Biochemist: The target is a monooxygenase from Hyphomicrobiales, possibly just one domain of it, and the binder is a 122-residue nanobody.

Target sequence: MTTLLQFDFAFDGPWGKDLEPACRELADDIAAQPGLIWKLWGENPVARRSSGVYLFETPEAAEAYIAKHTPRLAAFGVADPGLSRFTLNLPLSRATRAPL

Starting nanobody: QVQLQESGGGLVQAGGSLRLSCAASGTRFESRTTGWYRQAPGKERELVAGINPFGRTNYADSVKGRFTISRDNAKNTVYLQMNSLKPEDTAVYYCAVPSDVSVPFTEENLYWGQGTQVTVSS

This is the structural model for those sequences.
């Protein structure tokens, strides 16, 4: 089952292009994650929040990623991220032109 | 292939200051959490200060307010500014960086420098 995963957490920056060098190696590692279809990187500097939205081929791939990424976020100072898991509604997602 | 080179250690009187530097090749400090550890004779190695890729810092309680970690991404160098030094700060100081972005920042996953001796005399 295609799985939608979201990490959501408080974040004090950096933002935008100042974040990119800090996360370059992380992004490369995430791009190579088994079963990942894509990740969207979201940021809200006003609310001071950051989010990653992920599409995984299977719930097993998503769980393997959670096990890997949660300690990594803790090492970056994010010890208690919000985490949400969803089964993807494929027909509705396609109807709204999701990149599947 | 990762090489870390510490410098700036030495002998200093209590109340004095030293600045340690750690230059890296084979990795970029801007993308990895980096830390300074120290090991006094007969004691376990302890984390002294860390800086993550986002610029956030953390310190051991024993050095808060006296030590400052910083990073110069252009020079690929991390610094430890040590002020108000005390005899109990005497130790070998090591710079360390994770071997991979996919591993936790724990001692078993770190590349280490050779260390630089800091001796604080009373």
């Amino acid at each position: 089952m295609t799985t939608l995963l979201q990490f959501d957490f408080a974040f004090d920056g950096p933002w935008g292009k100042d974040l990119e060098p800090a996360c370059r190696e992380l992004a490369d590692d995430i791009a190579a994650q088994p079963g990942l279809i894509w990740k969207l990187w979201g940021e809200n500097p006003v609310a001071r929040r950051s989010s990653g939205v992920y599409l995984f081929e299977t719930p097993e791939a998503a769980e393997a990623y959670i096990a890997k990424h949660t300690p990594r976020l803790a090492a970056f100072g994010v010890a208690d991220p919000g985490l949400s898991r969803f089964t993807l509604n494929l027909p509705l997602s396609r109807a709204t032109r999701a990149p599947l | 292939q990762v090489q870390l080179q510490e410098s700036g250690g030495g002998l200093v009187q209590a109340g004095g200051s030293l600045r340690l530097s750690c230059a890296a090749s084979g990795t970029r400090f801007e993308s990895r959490t980096t830390g300074w550890y120290r090991q006094a004779p007969g004691k376990e190695r302890e984390l002294v200060a860390g800086i993550n890729p986002f610029g956030r810092t953390n310190y051991a309680d024993s050095v808060k307010g006296r030590f400052t970690i910083s990073r110069d991404n252009a020079k690929n160098t991390v610094y430890l500014q040590m002020n108000s030094l005390k005899p109990e700060d005497t130790a070998v100081y090591y710079c360390a960086v994770p071997s991979d972005v996919s591993v936790p920042f724990t001692e078993e996953n770190l590349y280490w420098g050779q260390g630089t001796q800091v001796t604080v005399s009373s």

Where is the site?

Structural biologist: It spans helical target residues L19, P21, A22, C23, E25, D29, K68, P71, R72, A75 and F76, and loop residues F11 to P14 and G77. Numbering is sequential along each chain, with no antibody scheme. All structures here are computed, so every effect on binding is a prediction, not a measurement.

Biochemist: Each variant is compared with the template, the best design so far. What does S102E do in the nanobody's CDR3?

Structural biologist: The starting nanobody has no reliable placement on the target, so S102 has no known partners. The variant underperforms in silico. With the added negative charge it remains unplaced, leaving no contacts to explain why.

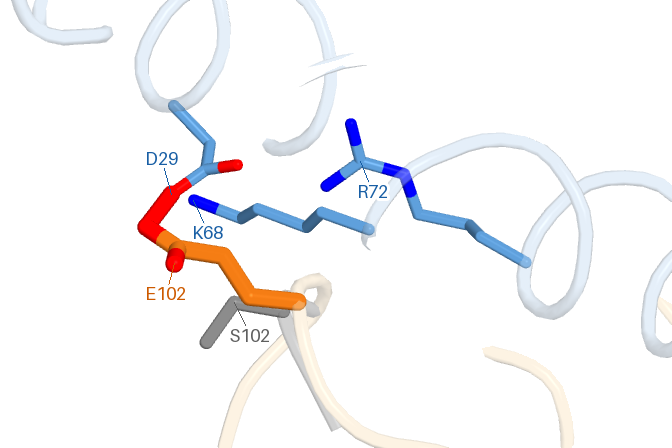
S102E near target D29, K68 and R72, with the old side chain gray, the new one orange and target residues blue. Only one of the repeated predictions is pictured each time, with dashes for its possible hydrogen bonds; some don't hold up in repeat predictions, and the text doesn't count them.

Biochemist: And P53W, in CDR2?

Structural biologist: P53 has no assignable contacts either. Predicted affinity falls, and the binding mode stays uncertain. Trading a small, rigid ring for a bulky indole may disturb the loop.

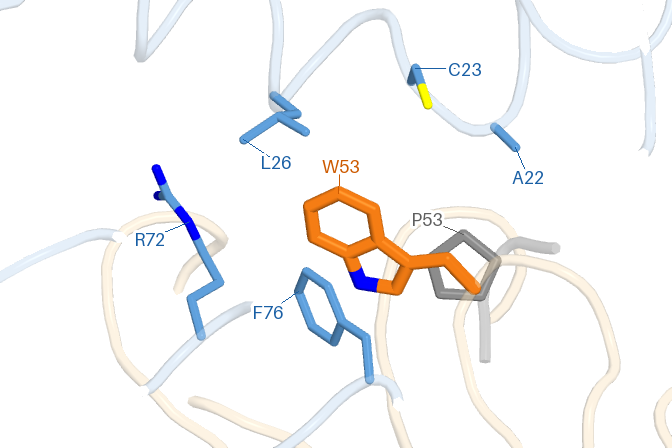
P53W with target A22, C23, L26, R72 and F76.

Biochemist: What about its neighbor, with F54E?

Structural biologist: We can't yet say what F54 touches. This variant also underperforms in silico and finds no settled position. Losing an aromatic ring may remove useful nonpolar surface.

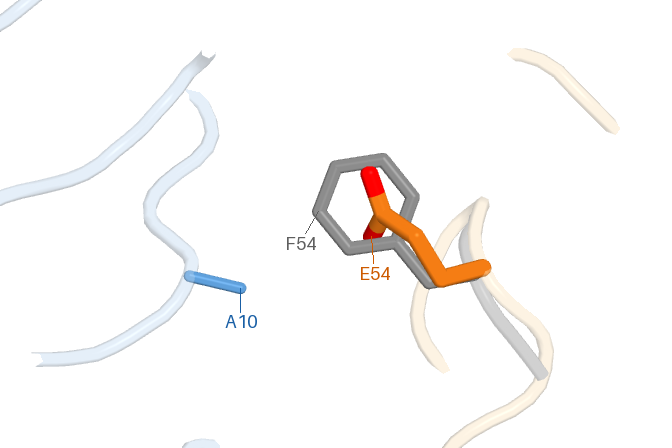
F54E near target A10, with the old binder laid onto the new pose.

Biochemist: How does S31D fare in CDR1?

Structural biologist: S31's partners are likewise unknown. Predicted affinity drops with aspartate, and without a trustworthy complex the cause is unclear.

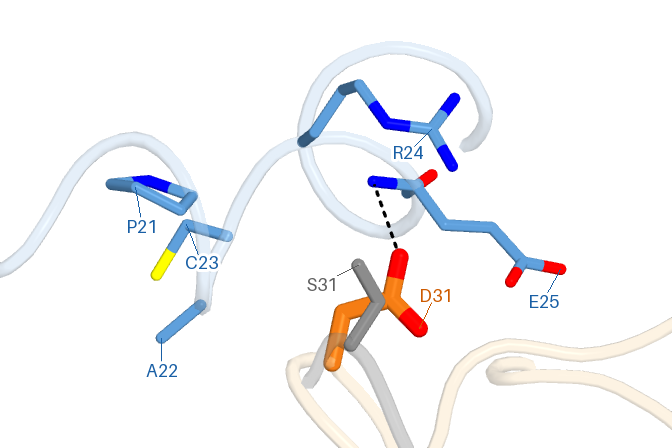
S31D beside target P21, A22, C23, R24 and E25.

Biochemist: E30W swaps a CDR1 charge for a large aromatic group. What follows?

Structural biologist: E30 has no established contact, and the variant underperforms in silico. The extra hydrophobic surface doesn't settle the nanobody anywhere, so the starting sequence is still the template.

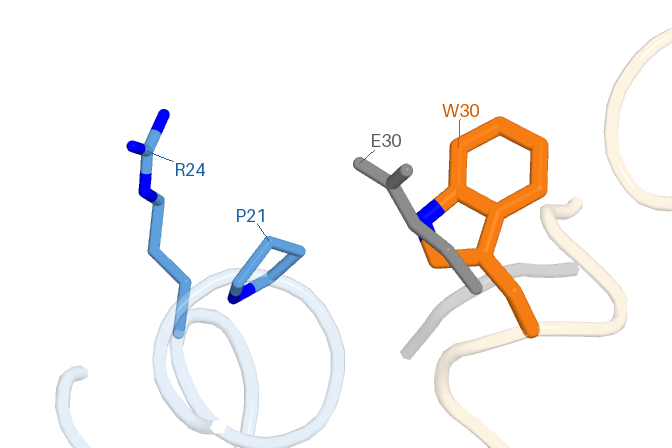
E30W with target P21 and R24.

Biochemist: Back in CDR3, what does F105P do?

Structural biologist: F105 has no defined partner in the starting model. Predicted affinity rises, and the nanobody now takes a credible position, with P105 just grazing target A75. So light a touch hardly explains the gain. More likely, proline restrains CDR3 in a useful shape, or the phenyl ring was in the way. F105P enters the template.

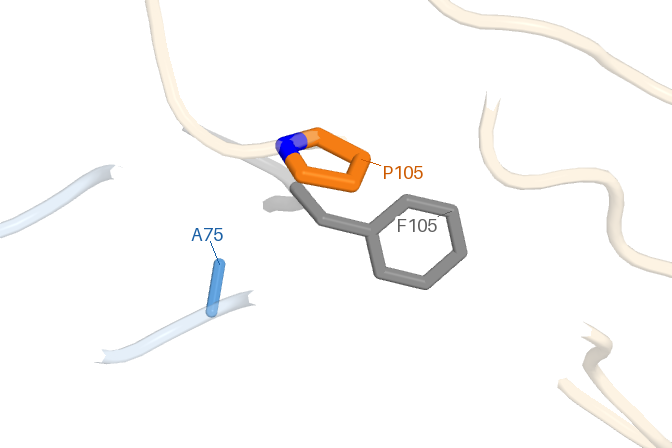
F105P next to target A75.

Biochemist: And another proline nearby, V103P?

Structural biologist: V103 makes no consistent contact with the target. The modelled interface deteriorates, and the placement becomes uncertain again. Proline removes a backbone NH and restricts torsion angles, which this part of the loop may not tolerate.

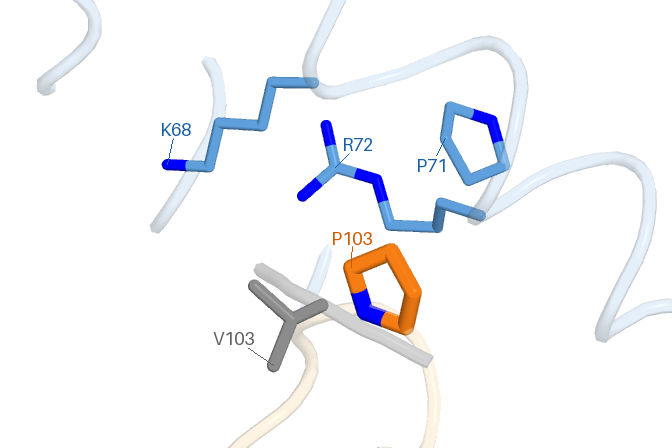
V103P with target K68, P71 and R72.

Biochemist: What happens with P104Y?

Structural biologist: The nanobody's P104 rests against target P71 and A75. Predicted affinity falls sharply, and no reliable arrangement survives. A compact ring probably suits that helical surface, whereas tyrosine both adds bulk and loosens the backbone.

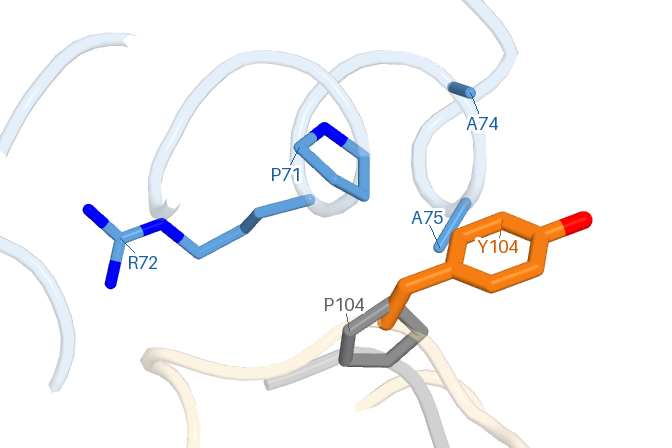
P104Y with target P71, R72, A74 and A75.

Biochemist: What about T33I, in CDR1?

Structural biologist: T33 only brushes target F76. Here the modelled interface improves, with I33 packing against both A75 and F76. Isoleucine keeps threonine's branched shape but replaces the hydroxyl with a longer hydrocarbon arm, which plausibly fits these nonpolar partners better. The template now carries F105P+T33I.

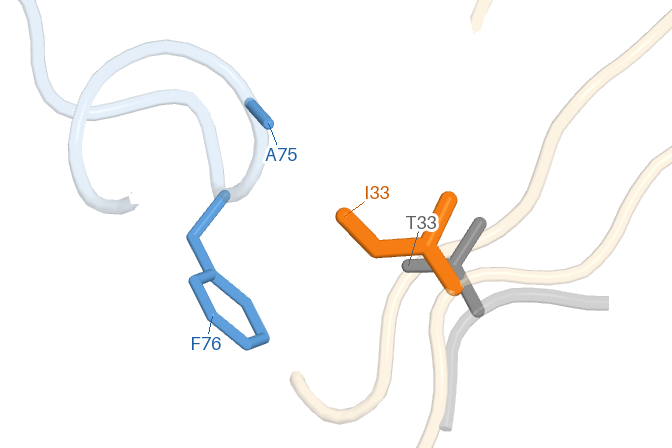
T33I beside target A75 and F76.

Biochemist: F54Y adds a single hydroxyl. What does that do?

Structural biologist: In this template, F54 nestles among target F11, P14, L19, A22, C23 and F76. The variant underperforms in silico by a wide margin and has no dependable position. That pocket is largely nonpolar, so I infer that a hydroxyl lacks room or a hydrogen-bond partner. A dislike of polar groups would also fit F54E.

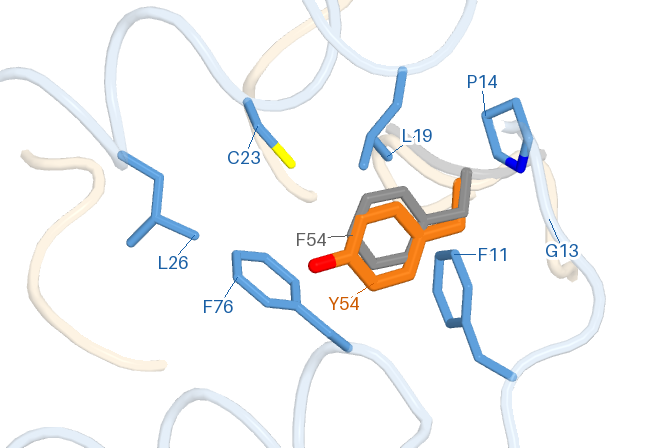
F54Y among target F11, G13, P14, L19, C23, L26 and F76.

Biochemist: And P105F, restoring the original residue with I33 present?

Structural biologist: P105 has only its glancing contact with target A75. The modelled interface deteriorates badly. F105 finds no lasting partner, and neighboring P104 loses its packing against target P71. This supports the idea that proline at 105 works indirectly, by positioning the loop.

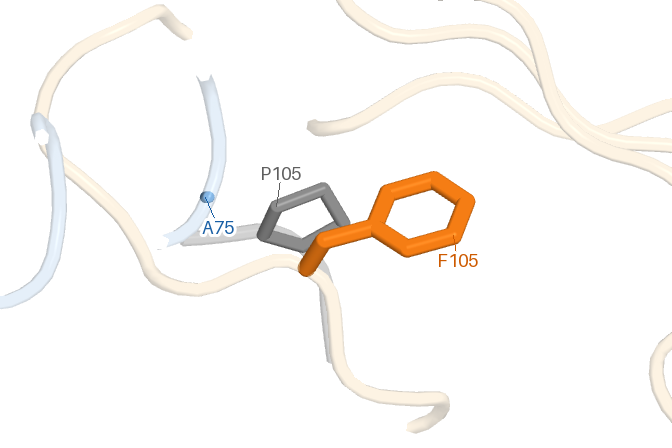
P105F near target A75.

Biochemist: How do two substitutions together fare, S31Y+F54L?

Structural biologist: S31 packs against target E25 and hydrogen-bonds to it, while F54 occupies its pocket. Predicted affinity falls steeply, and the complex is no longer well defined. Tyrosine may be too long for serine's hydrogen bond, and leucine may underfill the pocket, but the two effects can't be separated.

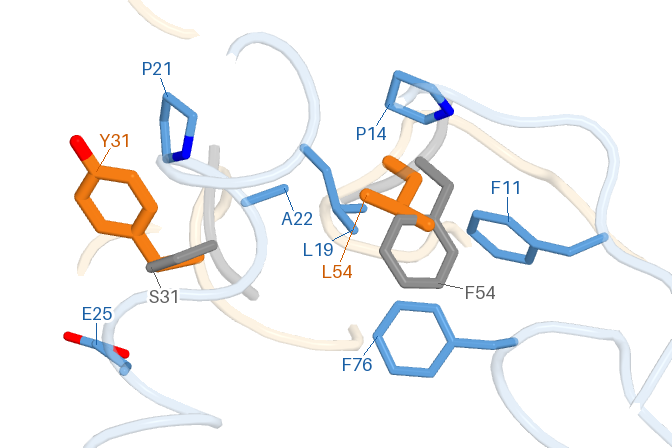
S31Y+F54L with target F11, P14, L19, P21, A22, E25 and F76.

Biochemist: What does P53T do?

Structural biologist: P53 lies against target A22 and F76. The variant strongly underperforms in silico, with no convincing placement. Since tryptophan also fared poorly here, size alone is an unlikely explanation. Proline probably supplies both a snug nonpolar contact and a backbone shape that presents F54.

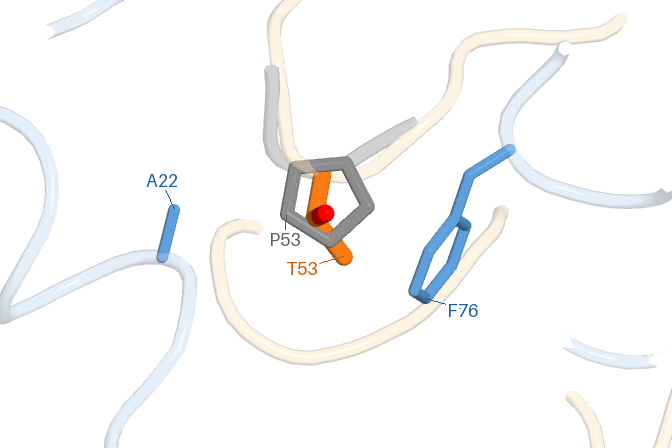
P53T with target A22 and F76.

Biochemist: And N52T, one position earlier?

Structural biologist: N52 hydrogen-bonds to the backbone of target F76. Predicted affinity rises. T52 packs against F76 instead, and the nanobody's R56 trades a hydrogen bond to the target's G13 backbone for one to the G77 backbone, also packing there. F54 loses its contact with A22. Threonine's methyl group may suit F76, though the wider rearrangement could contribute too. N52T joins the template.

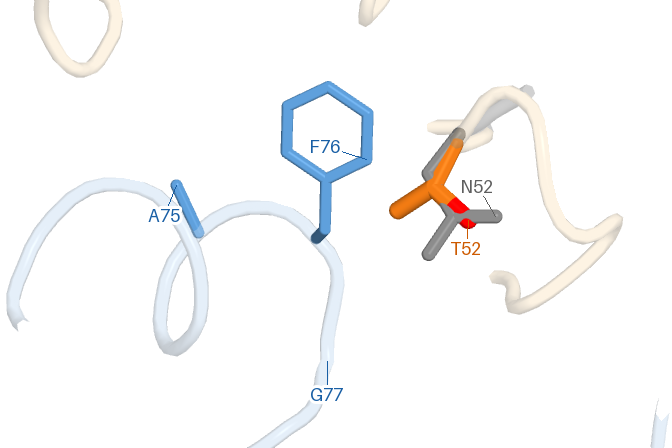
N52T beside target A75, F76 and G77.

Biochemist: What about S31D+F54V?

Structural biologist: S31 still hydrogen-bonds to target E25, and F54 contacts F11, P14, L19, C23 and F76. The modelled interface deteriorates severely, leaving the nanobody without a reliable position. Aspartate could repel E25, consistent with S31D alone, and valine is probably too small for the pocket. Either or both could account for the loss.

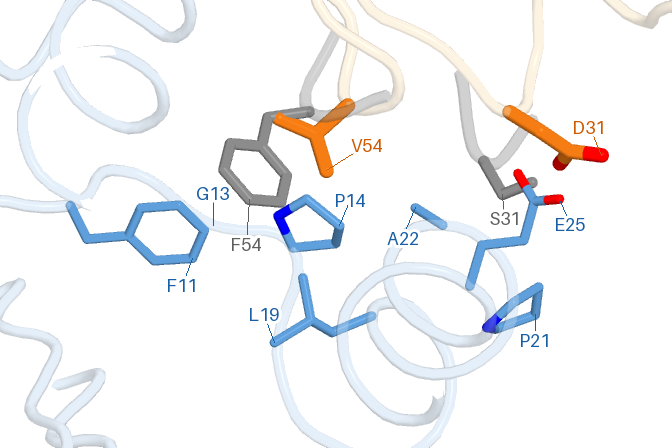
S31D+F54V with target F11, G13, P14, L19, P21, A22 and E25.

Biochemist: And T34S+P98Q, in CDR1 and CDR3?

Structural biologist: Neither T34 nor P98 touches the target consistently. The variant outperforms the template in silico and replaces it. S34 and Q98 make no steady contact either, and hydrogen bonds disappear between R56 and the target's G77 backbone, and between the V101 backbone and target R72. The contacts don't explain the gain. A change in loop support is possible, but neither substitution can be credited alone.

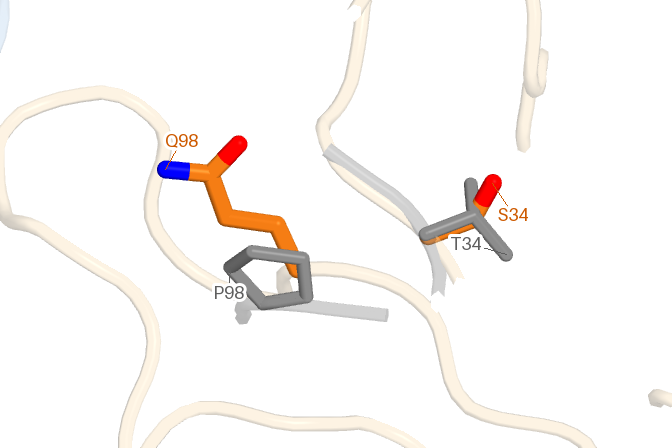
T34S+P98Q, with no target residue close enough to be drawn.

Biochemist: Which design comes out best overall?

Structural biologist: The one carrying T33I+T34S+N52T+P98Q+F105P. Its predicted affinity is far above the starting nanobody's, and its interface is modelled with confidence.

Its sequence is: QVQLQESGGGLVQAGGSLRLSCAASGTRFESRISGWYRQAPGKERELVAGITPFGRTNYADSVKGRFTISRDNAKNTVYLQMNSLKPEDTAVYYCAVQSDVSVPPTEENLYWGQGTQVTVSS

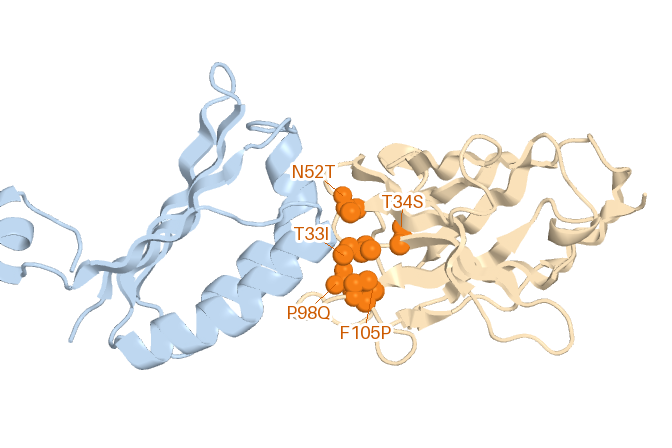
The whole final complex, with the target pale blue, the binder pale orange and side chains that differ from the start as orange spheres.

Biochemist: So what does this target want from a binder?

Structural biologist: The predictions favor nonpolar packing around target F76. The binder's F54 fills the pocket formed by F11, P14, L19, C23 and F76, while P53 covers A22 and F76. Branched side chains complete that patch, with I33 against A75 and F76 and T52 against F76, and R56 rests on G77.

At the polar edge, target E25 takes a hydrogen bond from the binder's small S31, a salt bridge from R32 and packing from V101. E30 lies against target P21. In CDR3, the models favor proline at 104, against P71 and A75, and at 105, apparently for loop shape. S34 and Q98 are supported only as a pair.

The predictions argue against polar or charged groups at 54, an acid at 31, replacing the prolines at 53, 104 or 105, and adding one at 103. Smaller aliphatic residues at 54 and tyrosine at 31 look unfavorable too, although they appear only in combinations.